Client: What are the target and the starting binder?

Consultant: The target is a CRISPR-associated protein from an Ignavibacteriota bacterium, possibly a single domain of it: MLINISNNHSSSWQTNQLEMAINKYESIVDFDFPRIDPILSEDEINEISEDYYIKIIPYFSNADRFNAVHLMAEPTFTFCLVSKLLKKGIEVISSTTKGEIKNTKEEGEIEFVKFRKYSNF

The binder is a nanobody of 119 residues, which starts as: QVQLVESGGGLVQAGGTLKLSCAASGSTSSIILMAWYRQAPGKQRELVASIMKDGKTDYADSVKGRFTISKDNAENTLYLRMNSLKPEDTAVYYCKAITKIGRIVTAYWGQGTQVTVSS

Predicted structure:
Amino acid sequence: MLINISNNHSSSWQTNQLEMAINKYESIVDFDFPRIDPILSEDEINEISEDYYIKIIPYFSNADRFNAVHLMAEPTFTFCLVSKLLKKGIEVISSTTKGEIKNTKEEGEIEFVKFRKYSNF
Amino acid sequence: QVQLVESGGGLVQAGGTLKLSCAASGSTSSIILMAWYRQAPGKQRELVASIMKDGKTDYADSVKGRFTISKDNAENTLYLRMNSLKPEDTAVYYCKAITKIGRIVTAYWGQGTQVTVSS
């Protein structure tokens, strides 16, 4: 199970990104993208992050081989939520891209490269 | 809830042609992508070709110009036309469908059909 919290729902992903995610995680749940108002305080960011964390946990099952959260959002919210997930042993990933033109369908200048883990080293 | 049944596999000589079919049933309106995968003995399953709901296709480099993916929406059937077959094309070929229902995106697999290419 992959929980997707990013600006794009997985149905709009490039074919290689979608196939790679499905092949590893088997299914994807697209969450609403968090709108982080620039006026919000650190405490309000923590509250929003906690709300997302509570909503994510019920989707994970012991029957799934691999569980992760794909998270690409506002940096302060992202750090807060990644910290909560990693403390619970939940893998968190981001997508890497390159700005070179991929001329397969003339669909833009950004190409998906791979998933990369958020890690505490 | 999608069921996929492949057919059209078999034994063929190198340079020959086969057409694979995959009949989809169940919640077929939720399908956003269909694909053919193959797995040779001792190898990982690999993407052969894919077709999106909008008709956009993609192919593995090893099959470009030889294989053609197509879909009949009225019949809910995916096809793979395989021309100029080579012994290295020998594999079990699997049909895959990716569905979206609400916020949930998931995949369904067929049981596979054997393709054997003799020299």
């Amino acid at each position: 199970m992959l929980i997707n919290i990013s600006n794009n729902h997985s149905s709009s992903w490039q074919t290689n990104q979608l196939e790679m995610a499905i092949n590893k995680y088997e299914s994807i749940v697209d969450f609403d993208f968090p709108r982080i108002d620039p006026i919000l305080s650190e405490d309000e960011i923590n509250e929003i992050s906690e709300d997302y964390y509570i909503k994510i946990i019920p989707y994970f099952s012991n029957a799934d081989r691999f569980n992760a959260v794909h998270l690409m959002a506002e940096p302060t919210f992202t750090f807060c939520l990644v910290s909560k997930l990693l403390k619970k042993g939940i893998e968190v990933i981001s997508s890497t891209t390159k700005g070179e033109i991929k001329n397969t369908k003339e669909e833009g200048e950004i190409e998906f490269v791979k998933f990369r883990k958020y890690s505490n080293f | 809830q999608v069921q996929l049944v492949e057919s059209g596999g078999g034994l063929v000589q190198a340079g020959g042609t086969l057409k694979l079919s995959c009949a989809a049933s169940g919640s077929t309106s939720s399908i956003i992508l269909m694909a053919w995968y193959r797995q040779a003995p001792g190898k990982q399953r690999e993407l052969v070709a894919s077709i999106m709901k909008d008709g956009k296709t993609d192919y593995a480099d090893s099959v470009k110009g030889r294989f053609t993916i197509s879909k009949d929406n009225a019949e809910n059937t995916l096809y793979l036309r395989m021309n100029s077959l080579k012994p290295e094309d020998t594999a079990v070929y699997y049909c895959k469908a990716i569905t979206k229902i609400g916020r949930i995106v998931t995949a369904y697999w067929g049981q596979g059909t054997q393709v054997t290419v003799s020299s």

Client: Where do they meet?

Consultant: The site on the target combines helical residues, including Ser10, Ser11, Thr15, Leu18, Glu19, Ile22 and Asn23, with a strand from Ser27 to Phe31 and loop residues such as His9, Trp13, Glu26 and Asp32. The nanobody, numbered sequentially along its chain, lays CDR3 beside that strand, while its Tyr37 and Lys96 hold the target's Glu19 and Asn23.

All structures and outcomes here are computed predictions about the interface, not measurements. Each trial makes one substitution in the template, meaning the best nanobody so far.

Client: What happens with glutamine in place of Lys56, in CDR2?

Consultant: Predicted binding is reduced, so the starting design remains the template. The lysine has no lasting contact with the target, and the glutamine only grazes the target's Thr15. The substitution removes a positive charge, but the contacts themselves do not explain the loss.

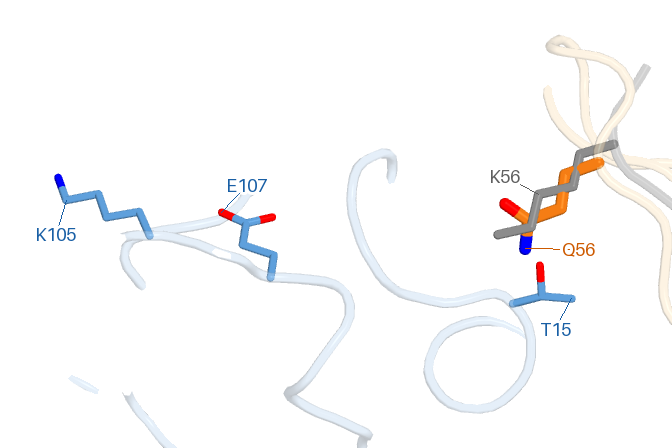
Glutamine (orange) in place of Lys56 (gray), with the target's Thr15, Lys105 and Glu107 in blue. In every panel, a dashed line is a polar contact in that particular model; the description keeps to bonds found in a majority of the models.

Client: And threonine in place of Val105, in CDR3?

Consultant: That is predicted to stabilize the complex, and it enters the template. The valine pairs its backbone with that of the target's Ile28. Threonine keeps this pairing, rests against Ile28 and adds a hydrogen bond to the target's Ser10. The two side chains have nearly the same shape, so the likely benefit is a hydroxyl that finds a partner without needing extra room.

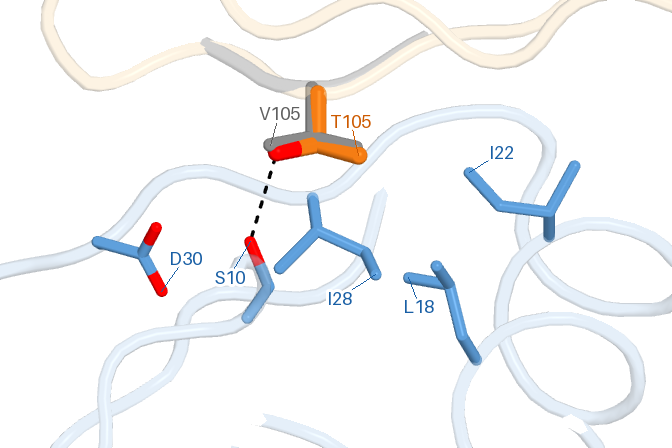
Threonine in place of Val105, with the target's Ser10, Leu18, Ile22, Ile28 and Asp30.

Client: How does arginine fare in place of Met52, in CDR2?

Consultant: Predicted binding is improved, and the arginine is carried forward. Methionine only brushes the target's Trp13 and Thr15. Arginine forms hydrogen bonds to Thr15 and to the backbone of the target's Ser11 and Trp13, and the nanobody's Asp58 also gains one to Thr15. Backbone carbonyls are good acceptors, which probably suits a long side chain tipped with donors better than a nonpolar one.

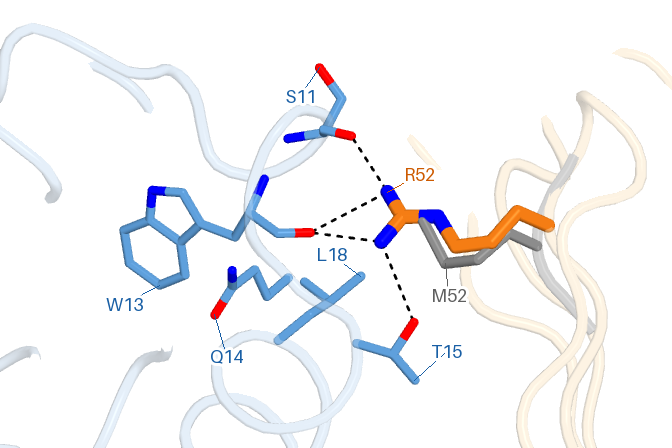
Arginine in place of Met52, with the target's Ser11, Trp13, Gln14, Thr15 and Leu18.

Client: What about tyrosine in place of Lys100, in CDR3?

Consultant: It is predicted to be helpful, so the template now has Thr105, Arg52 and Tyr100. The lysine lies against the target's Ser11 and forms a salt bridge with its Asp30. Tyrosine keeps the Ser11 contact and exchanges the bridge for hydrogen bonds to Asp30 and the target's His9. Elsewhere, the nanobody's Thr105 settles against the target's Ile22, while its Asp58 lets go of Thr15. A rigid ring with a hydroxyl that can both donate and accept may fit here better than a flexible charged chain.

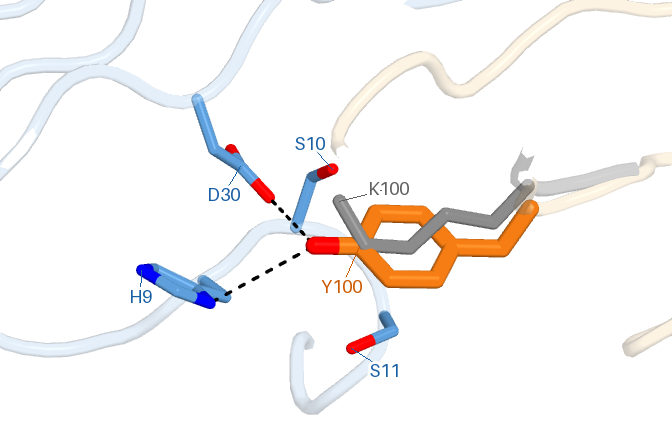
Tyrosine in place of Lys100, with the target's His9, Ser10, Ser11 and Asp30.

Client: What does threonine do in place of Lys96, at the base of CDR3?

Consultant: It is predicted to destabilize the complex, and Lys96 stays. The lysine makes a salt bridge with the target's Glu19 and a hydrogen bond to its Asn23. Threonine, short and uncharged, keeps no stable contact. The nanobody's Leu47 does come up against Glu19, but a nonpolar neighbor is presumably poor compensation for a carboxylate that has lost its positive partner.

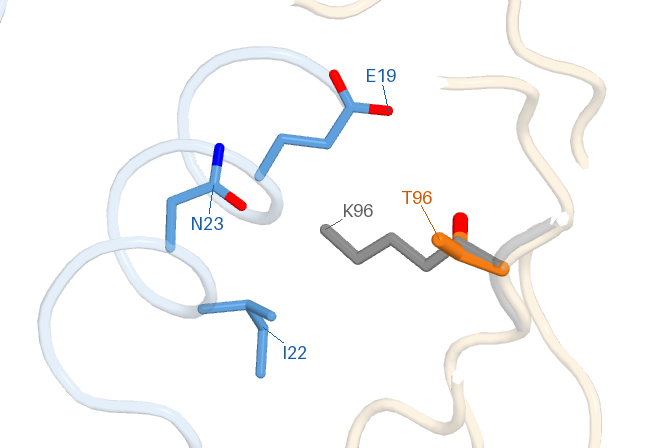
Threonine in place of Lys96, with the target's Glu19, Ile22 and Asn23.

Client: And arginine in place of Tyr100?

Consultant: This version is predicted to bind worse, so the template keeps tyrosine. Arginine still lies against the target's Ser11, forms a salt bridge with Asp30 and hydrogen-bonds to Ser10. However, the link to the target's His9 goes, and the nanobody's Thr105 loses its packing against the target's Ile22 and Ile28. As with lysine, pairing charges with Asp30 seems to be worth less than the way tyrosine fits.

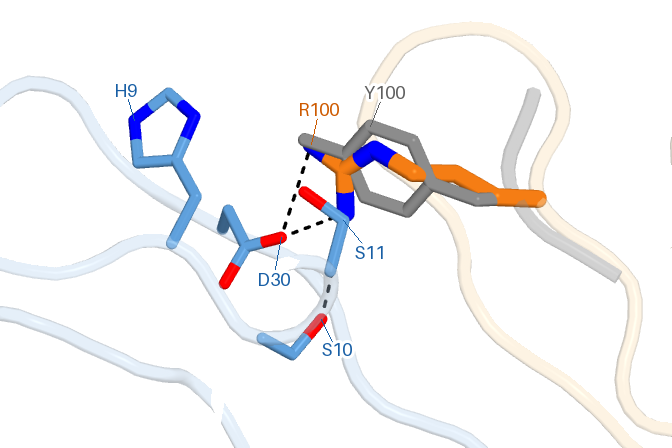
Arginine in place of Tyr100, with the target's His9, Ser10, Ser11 and Asp30.

Client: What comes of leucine in place of Ile104, in CDR3?

Consultant: Predicted binding is unchanged, and the template stays as it is. Isoleucine only skims the target's Ile28 and Val29, and leucine does the same while also brushing Ser27. With so little contact, rearranging the branches of a hydrophobic side chain appears to matter little.

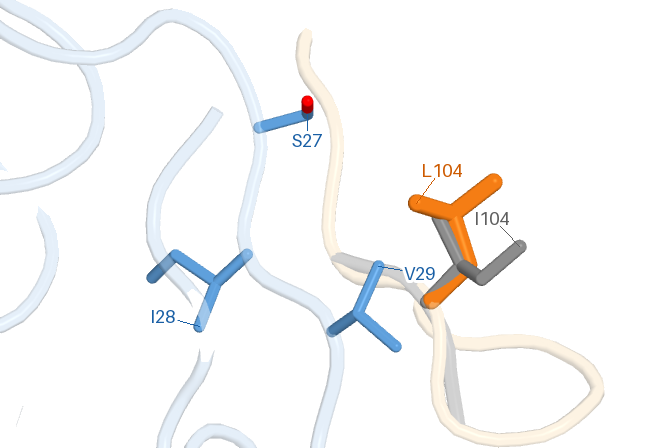
Leucine in place of Ile104, with the target's Ser27, Ile28 and Val29.

Client: How about lysine in place of its neighbor, Arg103?

Consultant: The substitution is predicted to be harmless, though with no gain it is not adopted. Both residues pair backbone to backbone with the target's Asp30, lean against that residue and form a salt bridge with its Asp32. Lysine reproduces these contacts, so arginine's particular tip seems unnecessary.

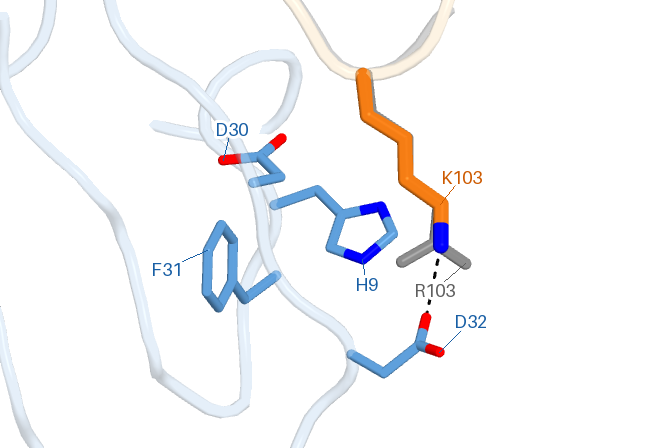
Lysine in place of Arg103, with the target's His9, Asp30, Phe31 and Asp32.

Client: What happens with phenylalanine in place of Tyr100?

Consultant: It is predicted to impair binding, and tyrosine is retained. The ring still rests on the target's Ser11, but the hydrogen bonds to His9 and Asp30 disappear. Because phenylalanine is tyrosine without the hydroxyl, this trial points quite directly to that group as part of the tyrosine's value.

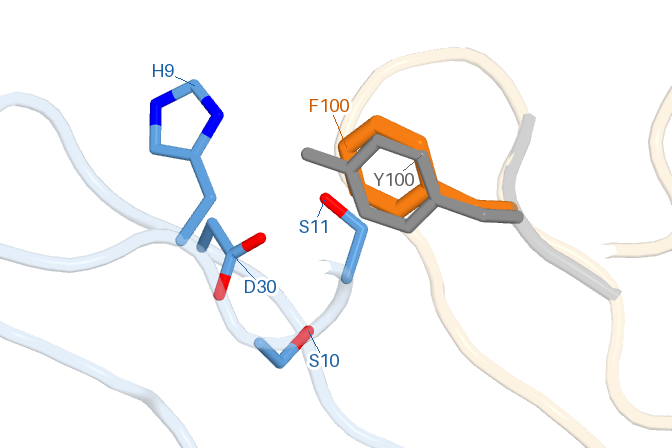
Phenylalanine in place of Tyr100, with the target's His9, Ser10, Ser11 and Asp30.

Client: And leucine in place of Tyr100?

Consultant: That is predicted to bind far worse, so the template is unaltered. Leucine lacks the hydrogen bonds to the target's His9 and Asp30, and it hardly reaches Ser11. The nanobody's Thr105 also loses its packing against the target's Ile28, and a new hydrogen bond from the nanobody's Arg103 to the Asp30 backbone does not make up the difference. Set beside phenylalanine, this suggests that the ring's reach and flat surface count as well as the hydroxyl.

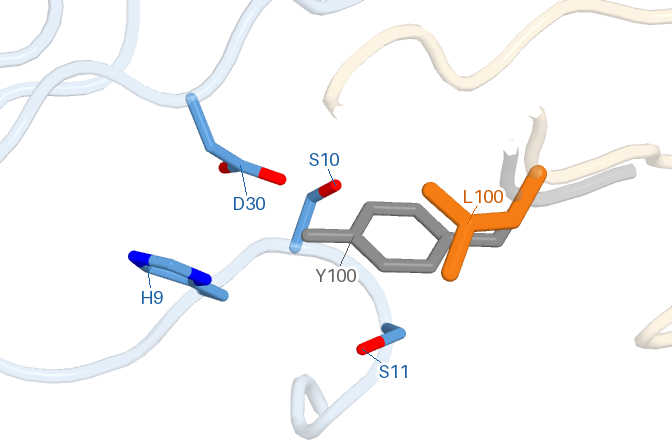
Leucine in place of Tyr100, with the target's His9, Ser10, Ser11 and Asp30.

Client: What about tyrosine in place of Ile32, in CDR1?

Consultant: It is predicted to be very harmful, and Ile32 stays. Isoleucine sits against the target's Ser11, and tyrosine touches both Ser11 and Leu18. Yet the nanobody's Arg52 loses its hydrogen bond to the Ser11 backbone. The larger ring may crowd this corner, so that an added contact comes at the cost of a neighbor's more useful one.

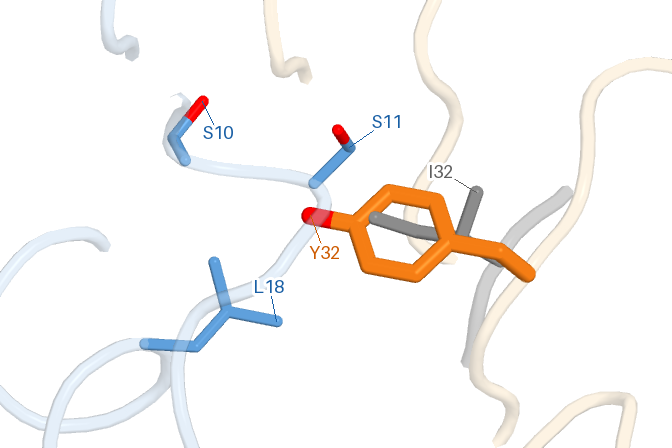
Tyrosine in place of Ile32, with the target's Ser10, Ser11 and Leu18.

Client: How does arginine do in place of Ala107, in CDR3?

Consultant: Predicted binding is about the same, so the template keeps alanine. That small side chain only just meets the target's Ile22 and Glu26. Arginine lies against both and forms a salt bridge with Glu26, while the nanobody's Arg103 gains contact with the target's His9. The extra contacts bring no clear advantage, perhaps because the costs of shedding water and fixing a flexible chain cancel them.

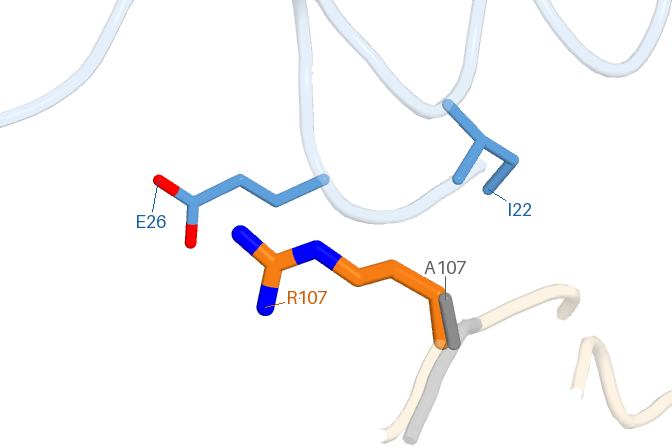
Arginine in place of Ala107, with the target's Ile22 and Glu26.

Client: And isoleucine in place of Ala107?

Consultant: It is predicted to destabilize the complex severely, and it is not kept. Isoleucine also makes fuller contact than alanine with the target's Ile22 and Glu26, but the nanobody's framework residue Tyr37 loses its packing against the target's Glu19. Size alone is an unlikely cause, since arginine is tolerated. Isoleucine branches right beside the backbone, and that stiff bulk may push the surfaces out of position.

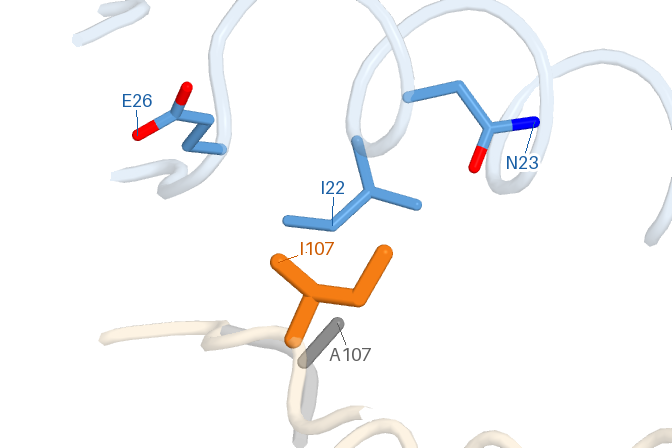
Isoleucine in place of Ala107, with the target's Ile22, Asn23 and Glu26.

Client: What does leucine do in place of Ile98, in CDR3?

Consultant: It is predicted to be neutral, and the template retains Ile98. Isoleucine rests on the target's Leu18, while leucine reaches both Leu18 and Ile22. The nanobody's Arg103 and Ile104 also gain contact with the target's His9 and Val29, respectively. None of this shifts the outcome, which suggests that either side chain covers this hydrophobic patch adequately.

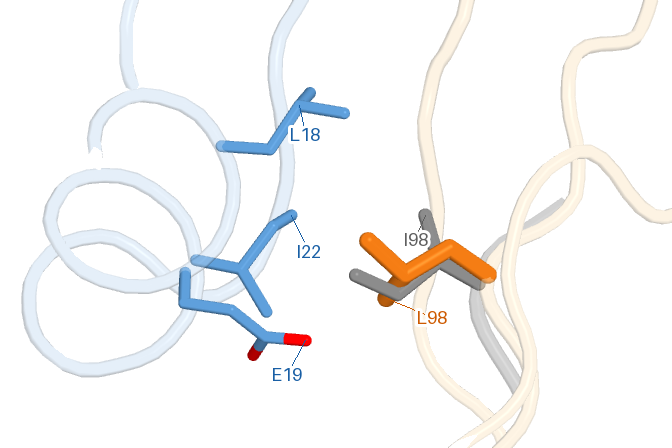
Leucine in place of Ile98, with the target's Leu18, Glu19 and Ile22.

Client: How about valine in place of Thr106, also in CDR3?

Consultant: Predicted binding is essentially unchanged, so threonine stays. It has only glancing contact with the target's Ile22, Glu26 and Ser27. Valine sits more firmly on Ser27, and the nanobody's Ile32 picks up the target's Leu18. Unlike the hydroxyl at position 105, this one has no steady partner in the template, which may be why it is dispensable.

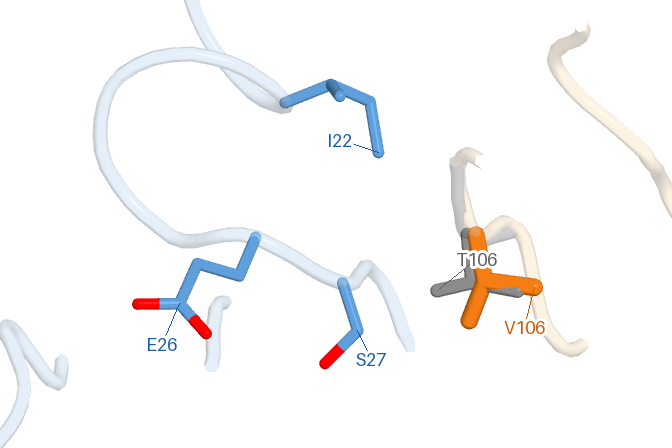
Valine in place of Thr106, with the target's Ile22, Glu26 and Ser27.

Client: And leucine in place of Arg103?

Consultant: That is predicted to be harmless, with no gain to carry forward. Leucine gives up the salt bridge with the target's Asp32, but keeps both the backbone pairing and the packing with Asp30. Since arginine, lysine and leucine fare alike, this position probably contributes through those shared contacts more than through charge.

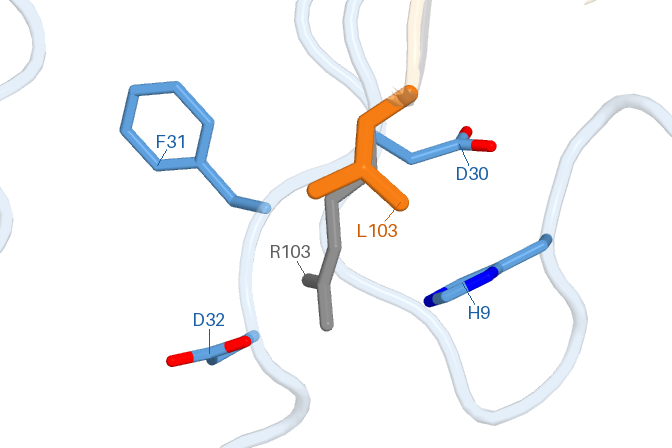
Leucine in place of Arg103, with the target's His9, Asp30, Phe31 and Asp32.

Client: Which design comes out best overall?

Consultant: The template with arginine in place of Met52, tyrosine in place of Lys100 and threonine in place of Val105. It is predicted to bind far better than the starting nanobody, and its interface is modelled with confidence. Its sequence is: QVQLVESGGGLVQAGGTLKLSCAASGSTSSIILMAWYRQAPGKQRELVASIRKDGKTDYADSVKGRFTISKDNAENTLYLRMNSLKPEDTAVYYCKAITYIGRITTAYWGQGTQVTVSS

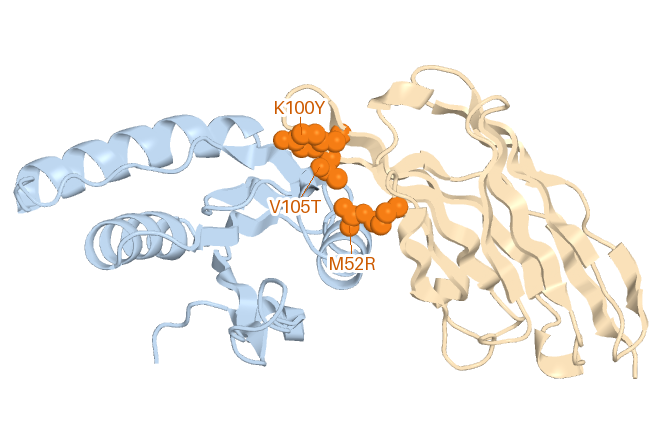
The whole final complex, with the target in pale blue, the nanobody in pale orange and the side chains that differ from the start as orange spheres.

Client: So what does this target want from a binder?

Consultant: The predictions favor well-placed polar groups around the target's His9 to Thr15. In the nanobody, that means arginine at 52 donating to the target's backbone and Thr15, threonine at 105 reaching Ser10, and tyrosine at 100, with both ring and hydroxyl, linking His9 and Asp30. They also favor keeping the long, positive Lys96 opposite the target's Glu19 and Asn23. Throughout, the nanobody's Tyr37 faces Glu19, an aliphatic side chain at 98 covers the target's Leu18, and the backbone at 103 and 105 pairs with the target's strand.

Nanobody positions 103, 104 and 106 tolerate the substitutions tried. The predictions argue against tyrosine at 32, isoleucine at 107, threonine at 96, glutamine at 56, and charged or purely hydrophobic replacements for Tyr100. They give no consistent reward for extra packing or salt bridges, and favor new hydrogen bonds that leave the main anchors in place.